User: Which surface of the target does this minibinder cover? The target is an Asp23/Gls24 family envelope stress response protein from Tissierellia bacterium.

Target sequence: MKNKIYIEERGDLSISEEAISTIVSHTTKGIEGVAGLQHNAYSEIVKFLGGQEHSEAIKMETGHEGLILDLYLRVSYGYRVPDVAVKVQEAIKNALETMLQVSVTSINVHVVGIEYTP

Starting binder, 63 residues: DKKYSEEEIEYFYEQIKDFREVIRNNEDGGVTRETAMTFFAMLIKIAKENDLDELLYELYKLL

This is the structural model for those sequences.
Amino acid sequence: MKNKIYIEERGDLSISEEAISTIVSHTTKGIEGVAGLQHNAYSEIVKFLGGQEHSEAIKMETGHEGLILDLYLRVSYGYRVPDVAVKVQEAIKNALETMLQVSVTSINVHVVGIEYTP
Amino acid sequence: DKKYSEEEIEYFYEQIKDFREVIRNNEDGGVTRETAMTFFAMLIKIAKENDLDELLYELYKLL
Repeated sequence: MKNKIYIEERGDLSISEEAISTIVSHTTKGIEGVAGLQHNAYSEIVKFLGGQEHSEAIKMETGHEGLILDLYLRVSYGYRVPDVAVKVQEAIKNALETMLQVSVTSINVHVVGIEYTP
Repeated sequence: DKKYSEEEIEYFYEQIKDFREVIRNNEDGGVTRETAMTFFAMLIKIAKENDLDELLYELYKLL
């Protein structure tokens, strides 16, 4: 079973989903205000709004003009959620373009929990 | 069975306001509509589970 992402701008160059996931996960966890990535536990929130269920914290699709990412995370209490979301989007886009030279079409950041860590 | 303080509930209201302003301005494509709707769905779940009736009412008005 092959989990490869083909990037049209680079011809036949393929990038493993594992490499993309690793960079996205590491980058996201380094952003101030991110409490962590969320697997499984909040799929009912997405389903409530008519979205599709998923078990992974990071969902990847290849679009016409590049990579489409959906990631699910928790935000630490006290942070402005929209600001954290934008910082995550910008950091991931920069990391993927710099490290893997992958074009990113969109990054949907889904905040599915607030963490109250003292 | 978490009890939410007035400060925590005010935090939720501030986040709702901030999301609405970002979407309304729609200037940069940073925060997507999906991001806002998922966050509102999370708050609906919290409000239902913790009997936060005023918050739940305000959230349903956004749908």

Reply: The binder's first helix lies over the target's Y77 to P82 and I114. Its second follows the target's strand from N108 to I114 and reaches helical residues I45, F48 and L49. All structures and outcomes here are computed, so experiments could tell a different story. Each mutant is compared with the reference, the best design so far, and its swaps are kept only if it does better.

User: After D18S/T38S/F39G, how well does this binder bind?

Reply: Probably far less well. Binder F39 loses the ring that rests against target V81 and V111, and S18 keeps only a hydrogen bond where D18 has a salt bridge to target R80. S38 trades a hydrogen bond with target H110 for one to the V111 backbone. The missing ring is a plausible cause, though the swaps are not separated.

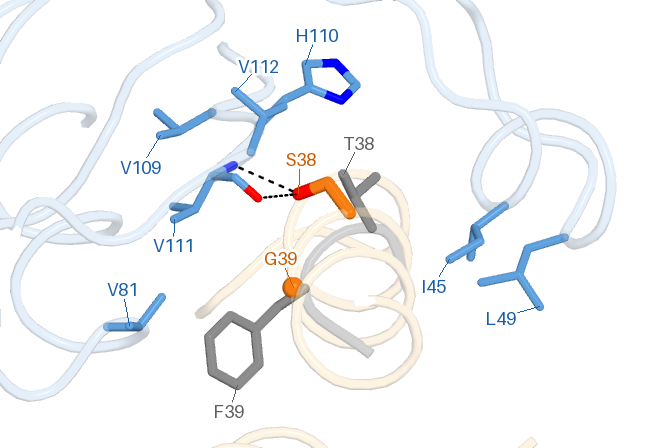
T38S and F39G near target V81, H110 and V111, with old side chains gray, new ones orange and target residues blue. Each close-up shows one of several predicted models, with close polar atoms joined by dashes; the text follows the consensus of the predictions, so the two can differ.

User: True or false: E27K changes binding very little.

Reply: True, as predicted. Neither side chain at this binder loop position holds a lasting target contact, which may be why reversing the charge is tolerated.

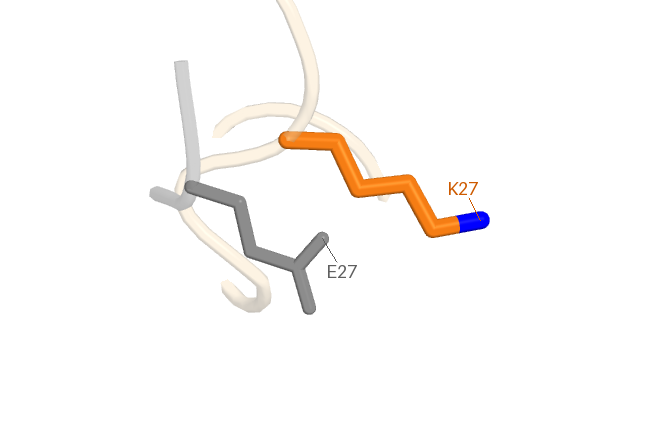
E27K, with the old binder overlaid on the new pose and no target residue near enough to draw.

User: Would F12L/F19S/E34F disrupt binding?

Reply: Yes, severely, in the prediction. Binder F19 covers target V81 and P82, whereas serine just grazes P82. L12 stays as peripheral as F12, and F34 loses the glutamate's faint contact with target N108 and H110. Uncovering the nonpolar patch is the likeliest cost.

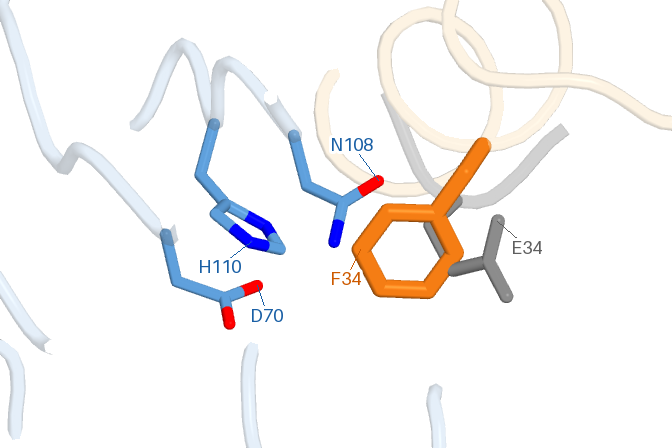
E34F beside target D70, N108 and H110.

User: How well does it bind after T35S/A41S/L63Y?

Reply: Probably less well. Binder S35 keeps the hydrogen bond to the target's V109 backbone but loses threonine's nonpolar contact. Position 41 shifts from target I45 and L49 to F48 and L49, bringing a hydroxyl to a greasy surface. Either could hurt, while position 63 stays out of steady contact.

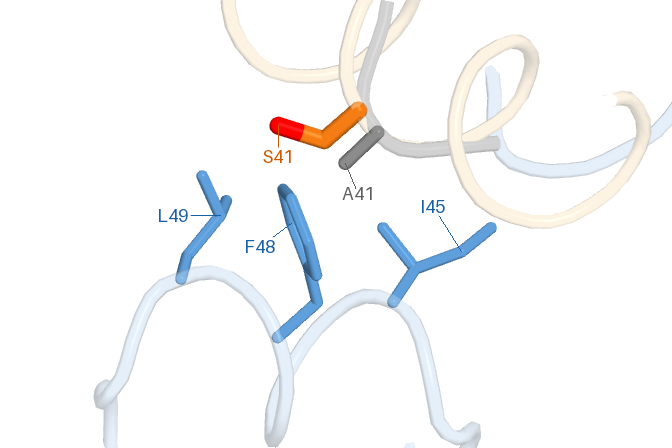
A41S beside target I45, F48 and L49.

User: True or false: E7V/F19E/K48L makes little difference.

Reply: False; predicted binding deteriorates sharply, and the binder has no reliable placement. In the reference, binder E7 and K48 only brush the target, so I suspect the charge replacing F19 against target V81 and P82.

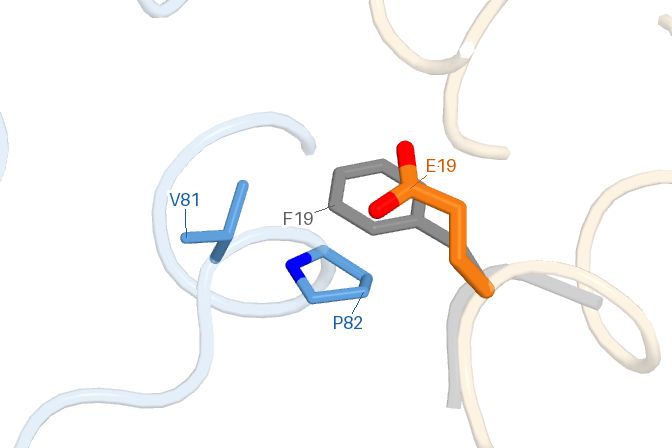
F19E beside target V81 and P82.

User: Would V31A disrupt binding?

Reply: No, it is predicted to enhance binding, and this mutant becomes the reference. Binder V31 leans on target P82, while alanine sits loosely near Q89, I107 and N108. Binder E7 gains a backbone hydrogen bond to target Y77, but contacts with target F48 and L49 thin out. These shifts do not clearly explain the gain.

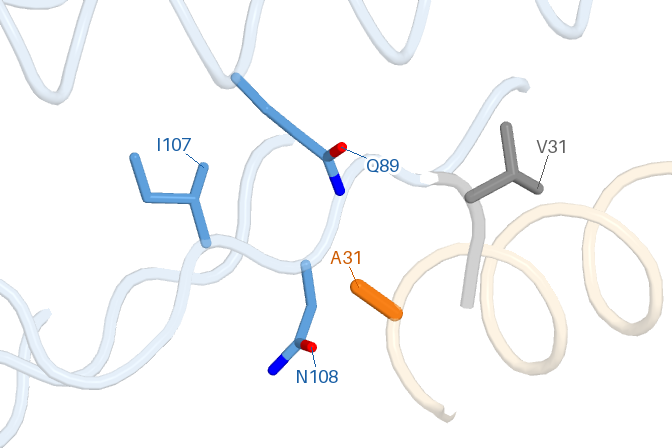
V31A near target Q89, I107 and N108, with the old binder overlaid on the new pose.

User: After Q15F/D28V/E34N, how well does it bind?

Reply: Probably much more weakly, with no trustworthy complex to inspect. Binder Q15 hydrogen-bonds to the target's V81 backbone, which a phenylalanine side chain cannot do. D28 and E34 have little target contact to lose, so suspicion falls on position 15.

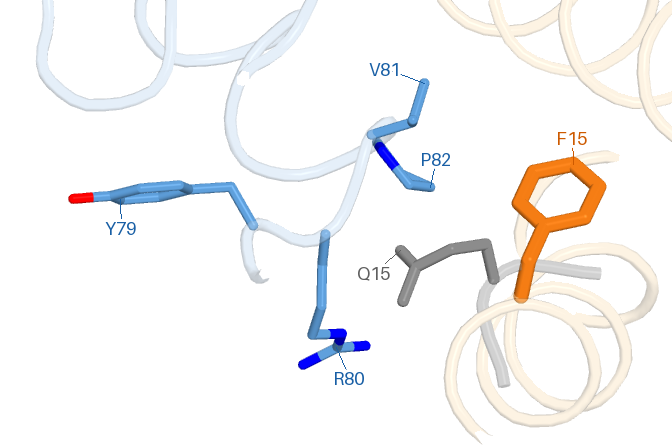
Q15F beside target Y79, R80, V81 and P82.

User: True or false: K2A/E7L/F19V leaves binding much the same.

Reply: False; modelled binding falls steeply and the pose becomes uncertain. The swaps alter binder residues that meet target Y116, Y77 and the V81/P82 patch, respectively. Valine is nonpolar but may be too short to replace F19.

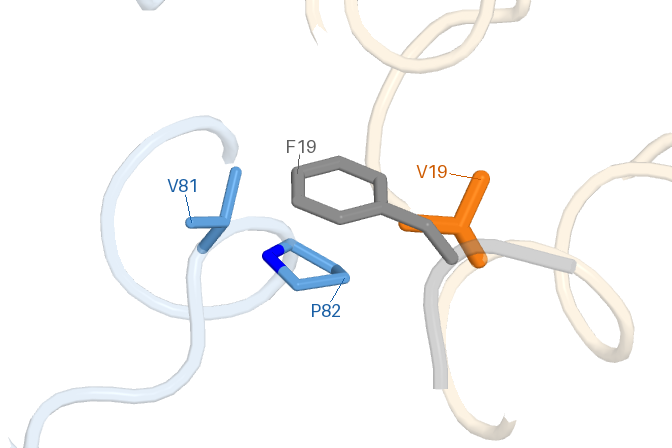
F19V beside target V81 and P82.

User: Would L63M disrupt binding?

Reply: No, predicted binding looks undisturbed. The binder's last residue goes from skimming target F48 to resting on it, and binder A41 regains target L49, but the backbone bond from binder E7 disappears. With no net gain, L63 stays.

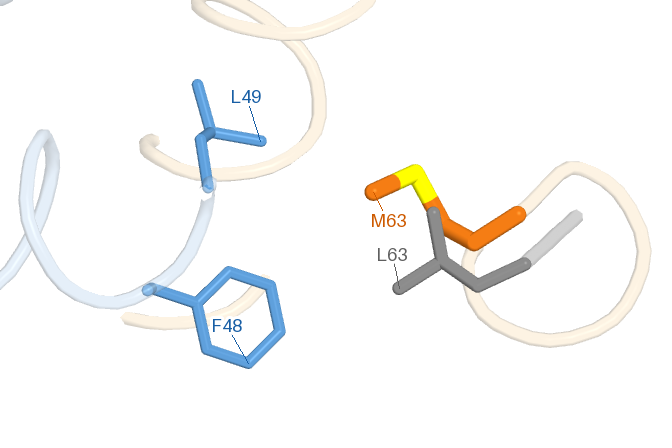
L63M beside target F48 and L49.

User: How does binding fare after F12T/Q15D/F39Y?

Reply: Probably far worse, and no dependable pose emerges. Aspartate may be unable to replace binder Q15's bond to the target's V81 backbone, and Y39 adds a hydroxyl where F39 meets target valines. Binder F12 has little target contact, though it could support the fold.

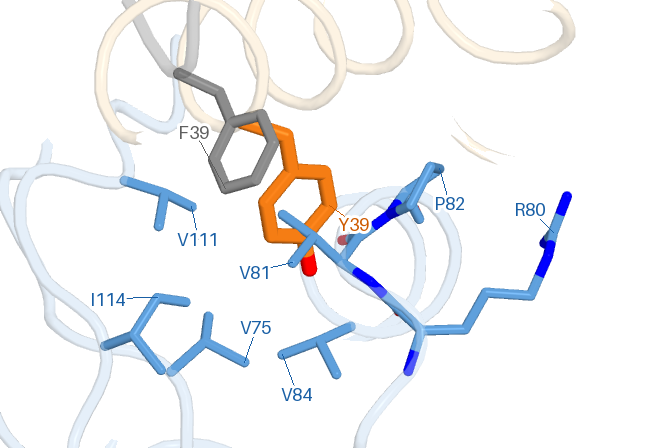
F39Y near target V81, V111 and I114, with the mutant overlaid on the earlier design's pose.

User: True or false: E8T/V22D/M42G barely affects binding.

Reply: False; computed binding deteriorates badly. Binder T8 still meets target Y77 and Y116, but D22 brings a negative charge near target D83. Glycine gives up binder M42's hold on target I45 and V112 to I114, and may loosen the helix. Repulsion and lost packing could both contribute.

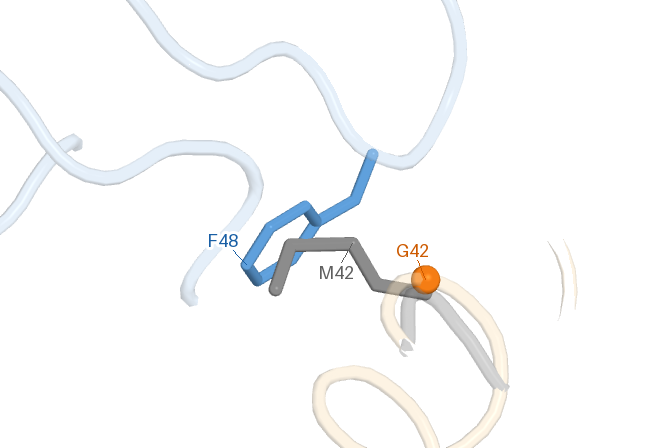
M42G near target F48, with the old binder overlaid on the new pose.

User: Would E7D disrupt binding?

Reply: No, predicted binding holds steady. Binder position 7 bonds to target Y77 through the backbone, and that bond survives the shorter side chain.

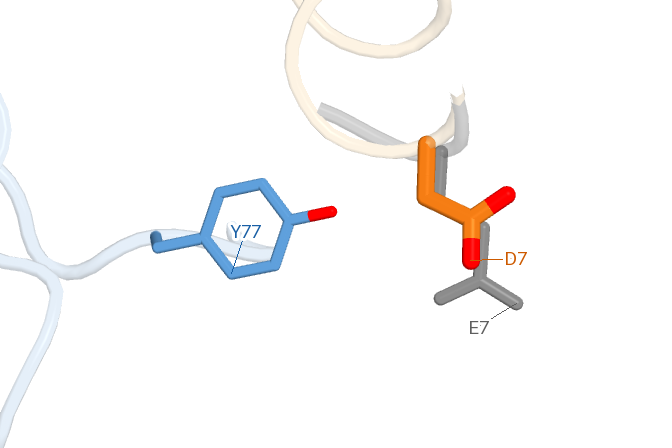
E7D beside target Y77.

User: After F39L, how well does it bind?

Reply: Probably far less well, and the binder can no longer be placed with confidence. This lone swap isolates binder F39, whose ring lies against target V81 and V111. Leucine is hydrophobic too, so the site seems to need phenylalanine's particular size and shape, consistent with the mutants carrying glycine or tyrosine.

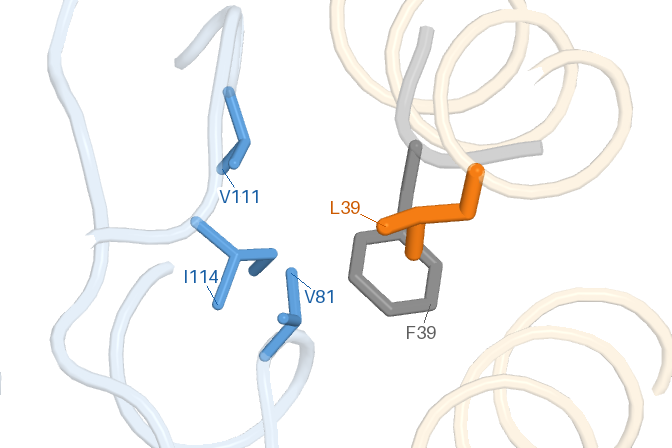
F39L beside target V81, V111 and I114.

User: True or false: M37F changes binding very little.

Reply: True, according to the prediction. Either binder side chain lies against target L49, suggesting that this contact accepts different nonpolar shapes.

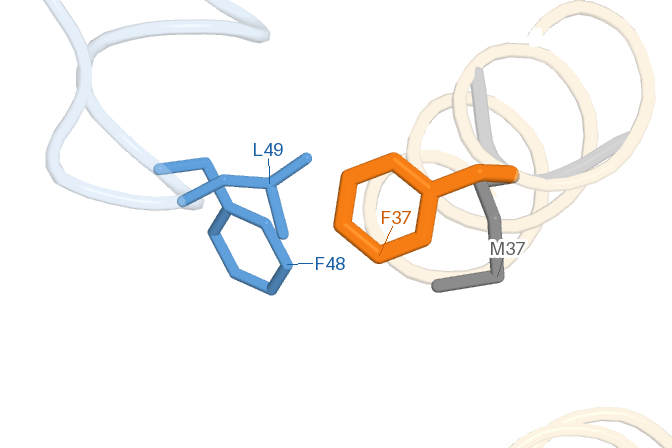
M37F beside target F48 and L49.

User: Would Y4V/E7I/Q15Y disrupt binding?

Reply: Yes, heavily in the model, leaving no credible pose. In the reference, binder Y4 touches target Y116, E7 bonds to Y77 and Q15 bonds to the V81 backbone. A bulky ring may not fit in glutamine's place, but the other swaps could share the blame.

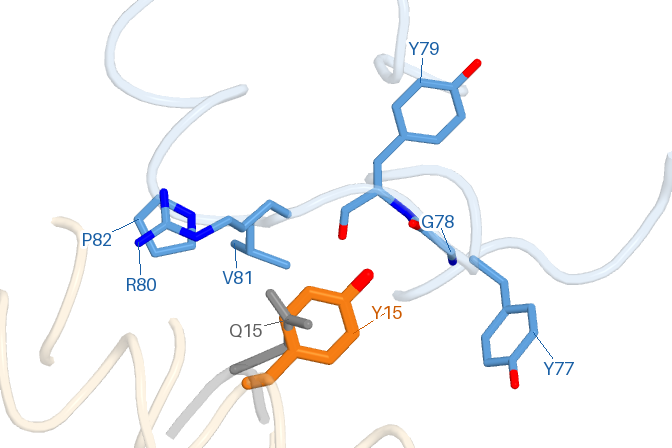
Q15Y near target Y79, R80, V81 and P82, with the mutant overlaid on the earlier design's pose.

User: After T32M/E34I/T38S, how well does it bind?

Reply: Probably better, and this mutant becomes the reference. Binder M32 reaches target P82, where T32 has no steady partner, and I34 settles against N108, which E34 only brushes. S38 still touches target H110 but moves its hydrogen bond to the V111 backbone. Added nonpolar contact may help, though no swap earns credit alone. T38S also appears in the much weaker mutant with F39G, so it guarantees nothing.

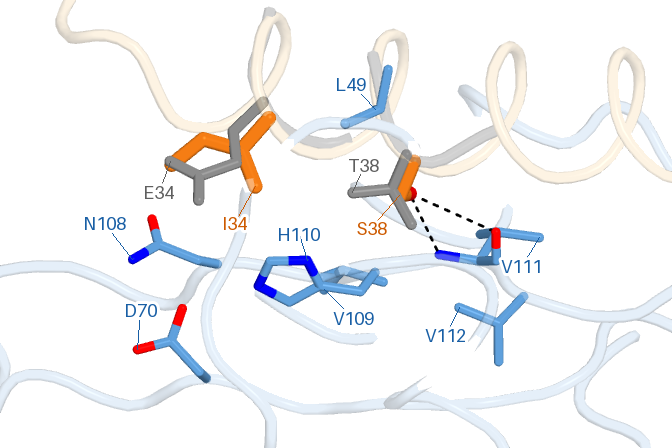
T38S and E34I along target N108, H110 and V111.

User: True or false: F19P/S38E/Y60R has little effect on binding.

Reply: False; predicted binding drops drastically, with the pose unresolved. Proline removes binder F19's ring from target V81 and P82 and could bend the first helix. Glutamate may crowd the place where binder S38 meets the target's V111 backbone. Binder Y60 has no regular target contact.

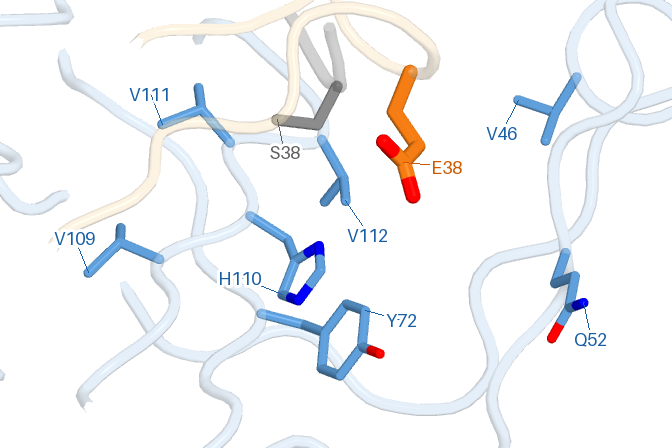
S38E beside target H110, V111 and V112.

User: Would E8R/F12N/I44V disrupt binding?

Reply: Yes, a large loss is predicted, and the contacts do little to explain it. Binder R8 still meets target Y77 and Y116, position 12 remains marginal and position 44 stays clear. Binder Y4 replaces K2 against target Y116. Losing F12 might weaken the binder's own core.

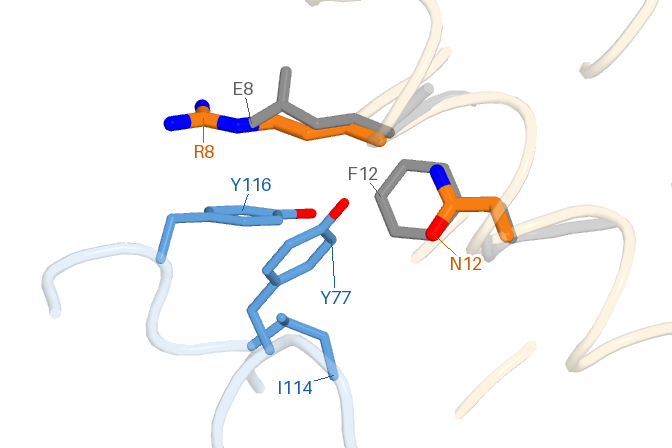
E8R and F12N near target Y77, I114 and Y116.

User: How well does it bind after M42Y?

Reply: Probably about as well as before, so M42 stays. Tyrosine covers the same target residues, V112 to I114, and adds a hydrogen bond to the I114 backbone. Binder F39 also gains a backbone bond with target V111, yet these extra bonds bring no clear advantage.

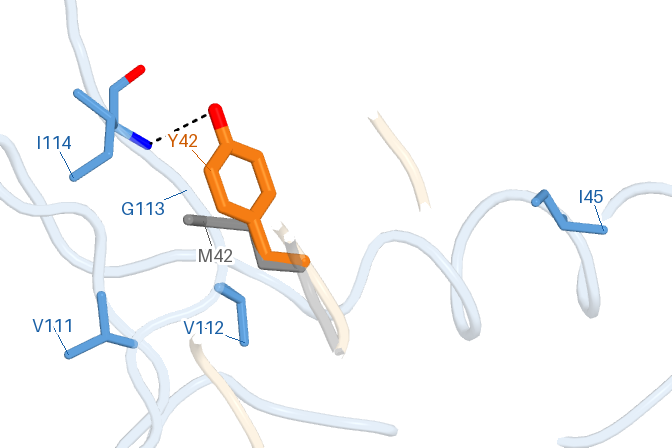
M42Y beside target V112, G113 and I114.

User: Which design is best overall?

Reply: The one carrying V31A/T32M/E34I/T38S, which has a confidently modelled interface and is predicted to bind better than the start.

Final binder: DKKYSEEEIEYFYEQIKDFREVIRNNEDGGAMRITAMSFFAMLIKIAKENDLDELLYELYKLL

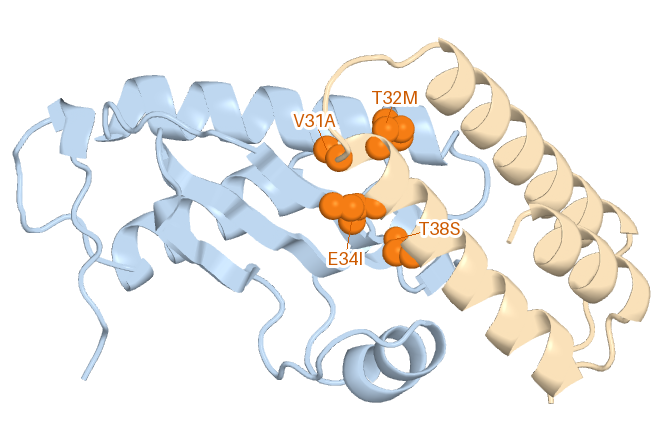
The whole final complex, with the target pale blue, the binder pale orange and the side chains changed by V31A/T32M/E34I/T38S as orange spheres.

User: What does this target want from a binder?

Reply: The predictions favor nonpolar cover over target V81, P82, V111 and I114. Phenylalanine at binder position 39 has the clearest support, since even leucine does poorly. F19 and Q15, with its bond to the target's V81 backbone, also look important, although they are only swapped alongside other residues. Binder Y11 on the target's Y77 to Y79 and D18 paired with target R80 complete the first helix's main contacts, but neither is tested alone.

Along the second helix, the predictions favor small A31, nonpolar M32 and I34, and hydroxyls at 35 and 38 that reach the target's strand backbone, with the swaps at 32, 34 and 38 supported only as a set. Positions 37 and 42 accept methionine or an aromatic ring.

They argue against shrinking or reshaping the central phenylalanines and, less certainly, against replacing Q15, putting glycine at 42 or placing an acid near target D83.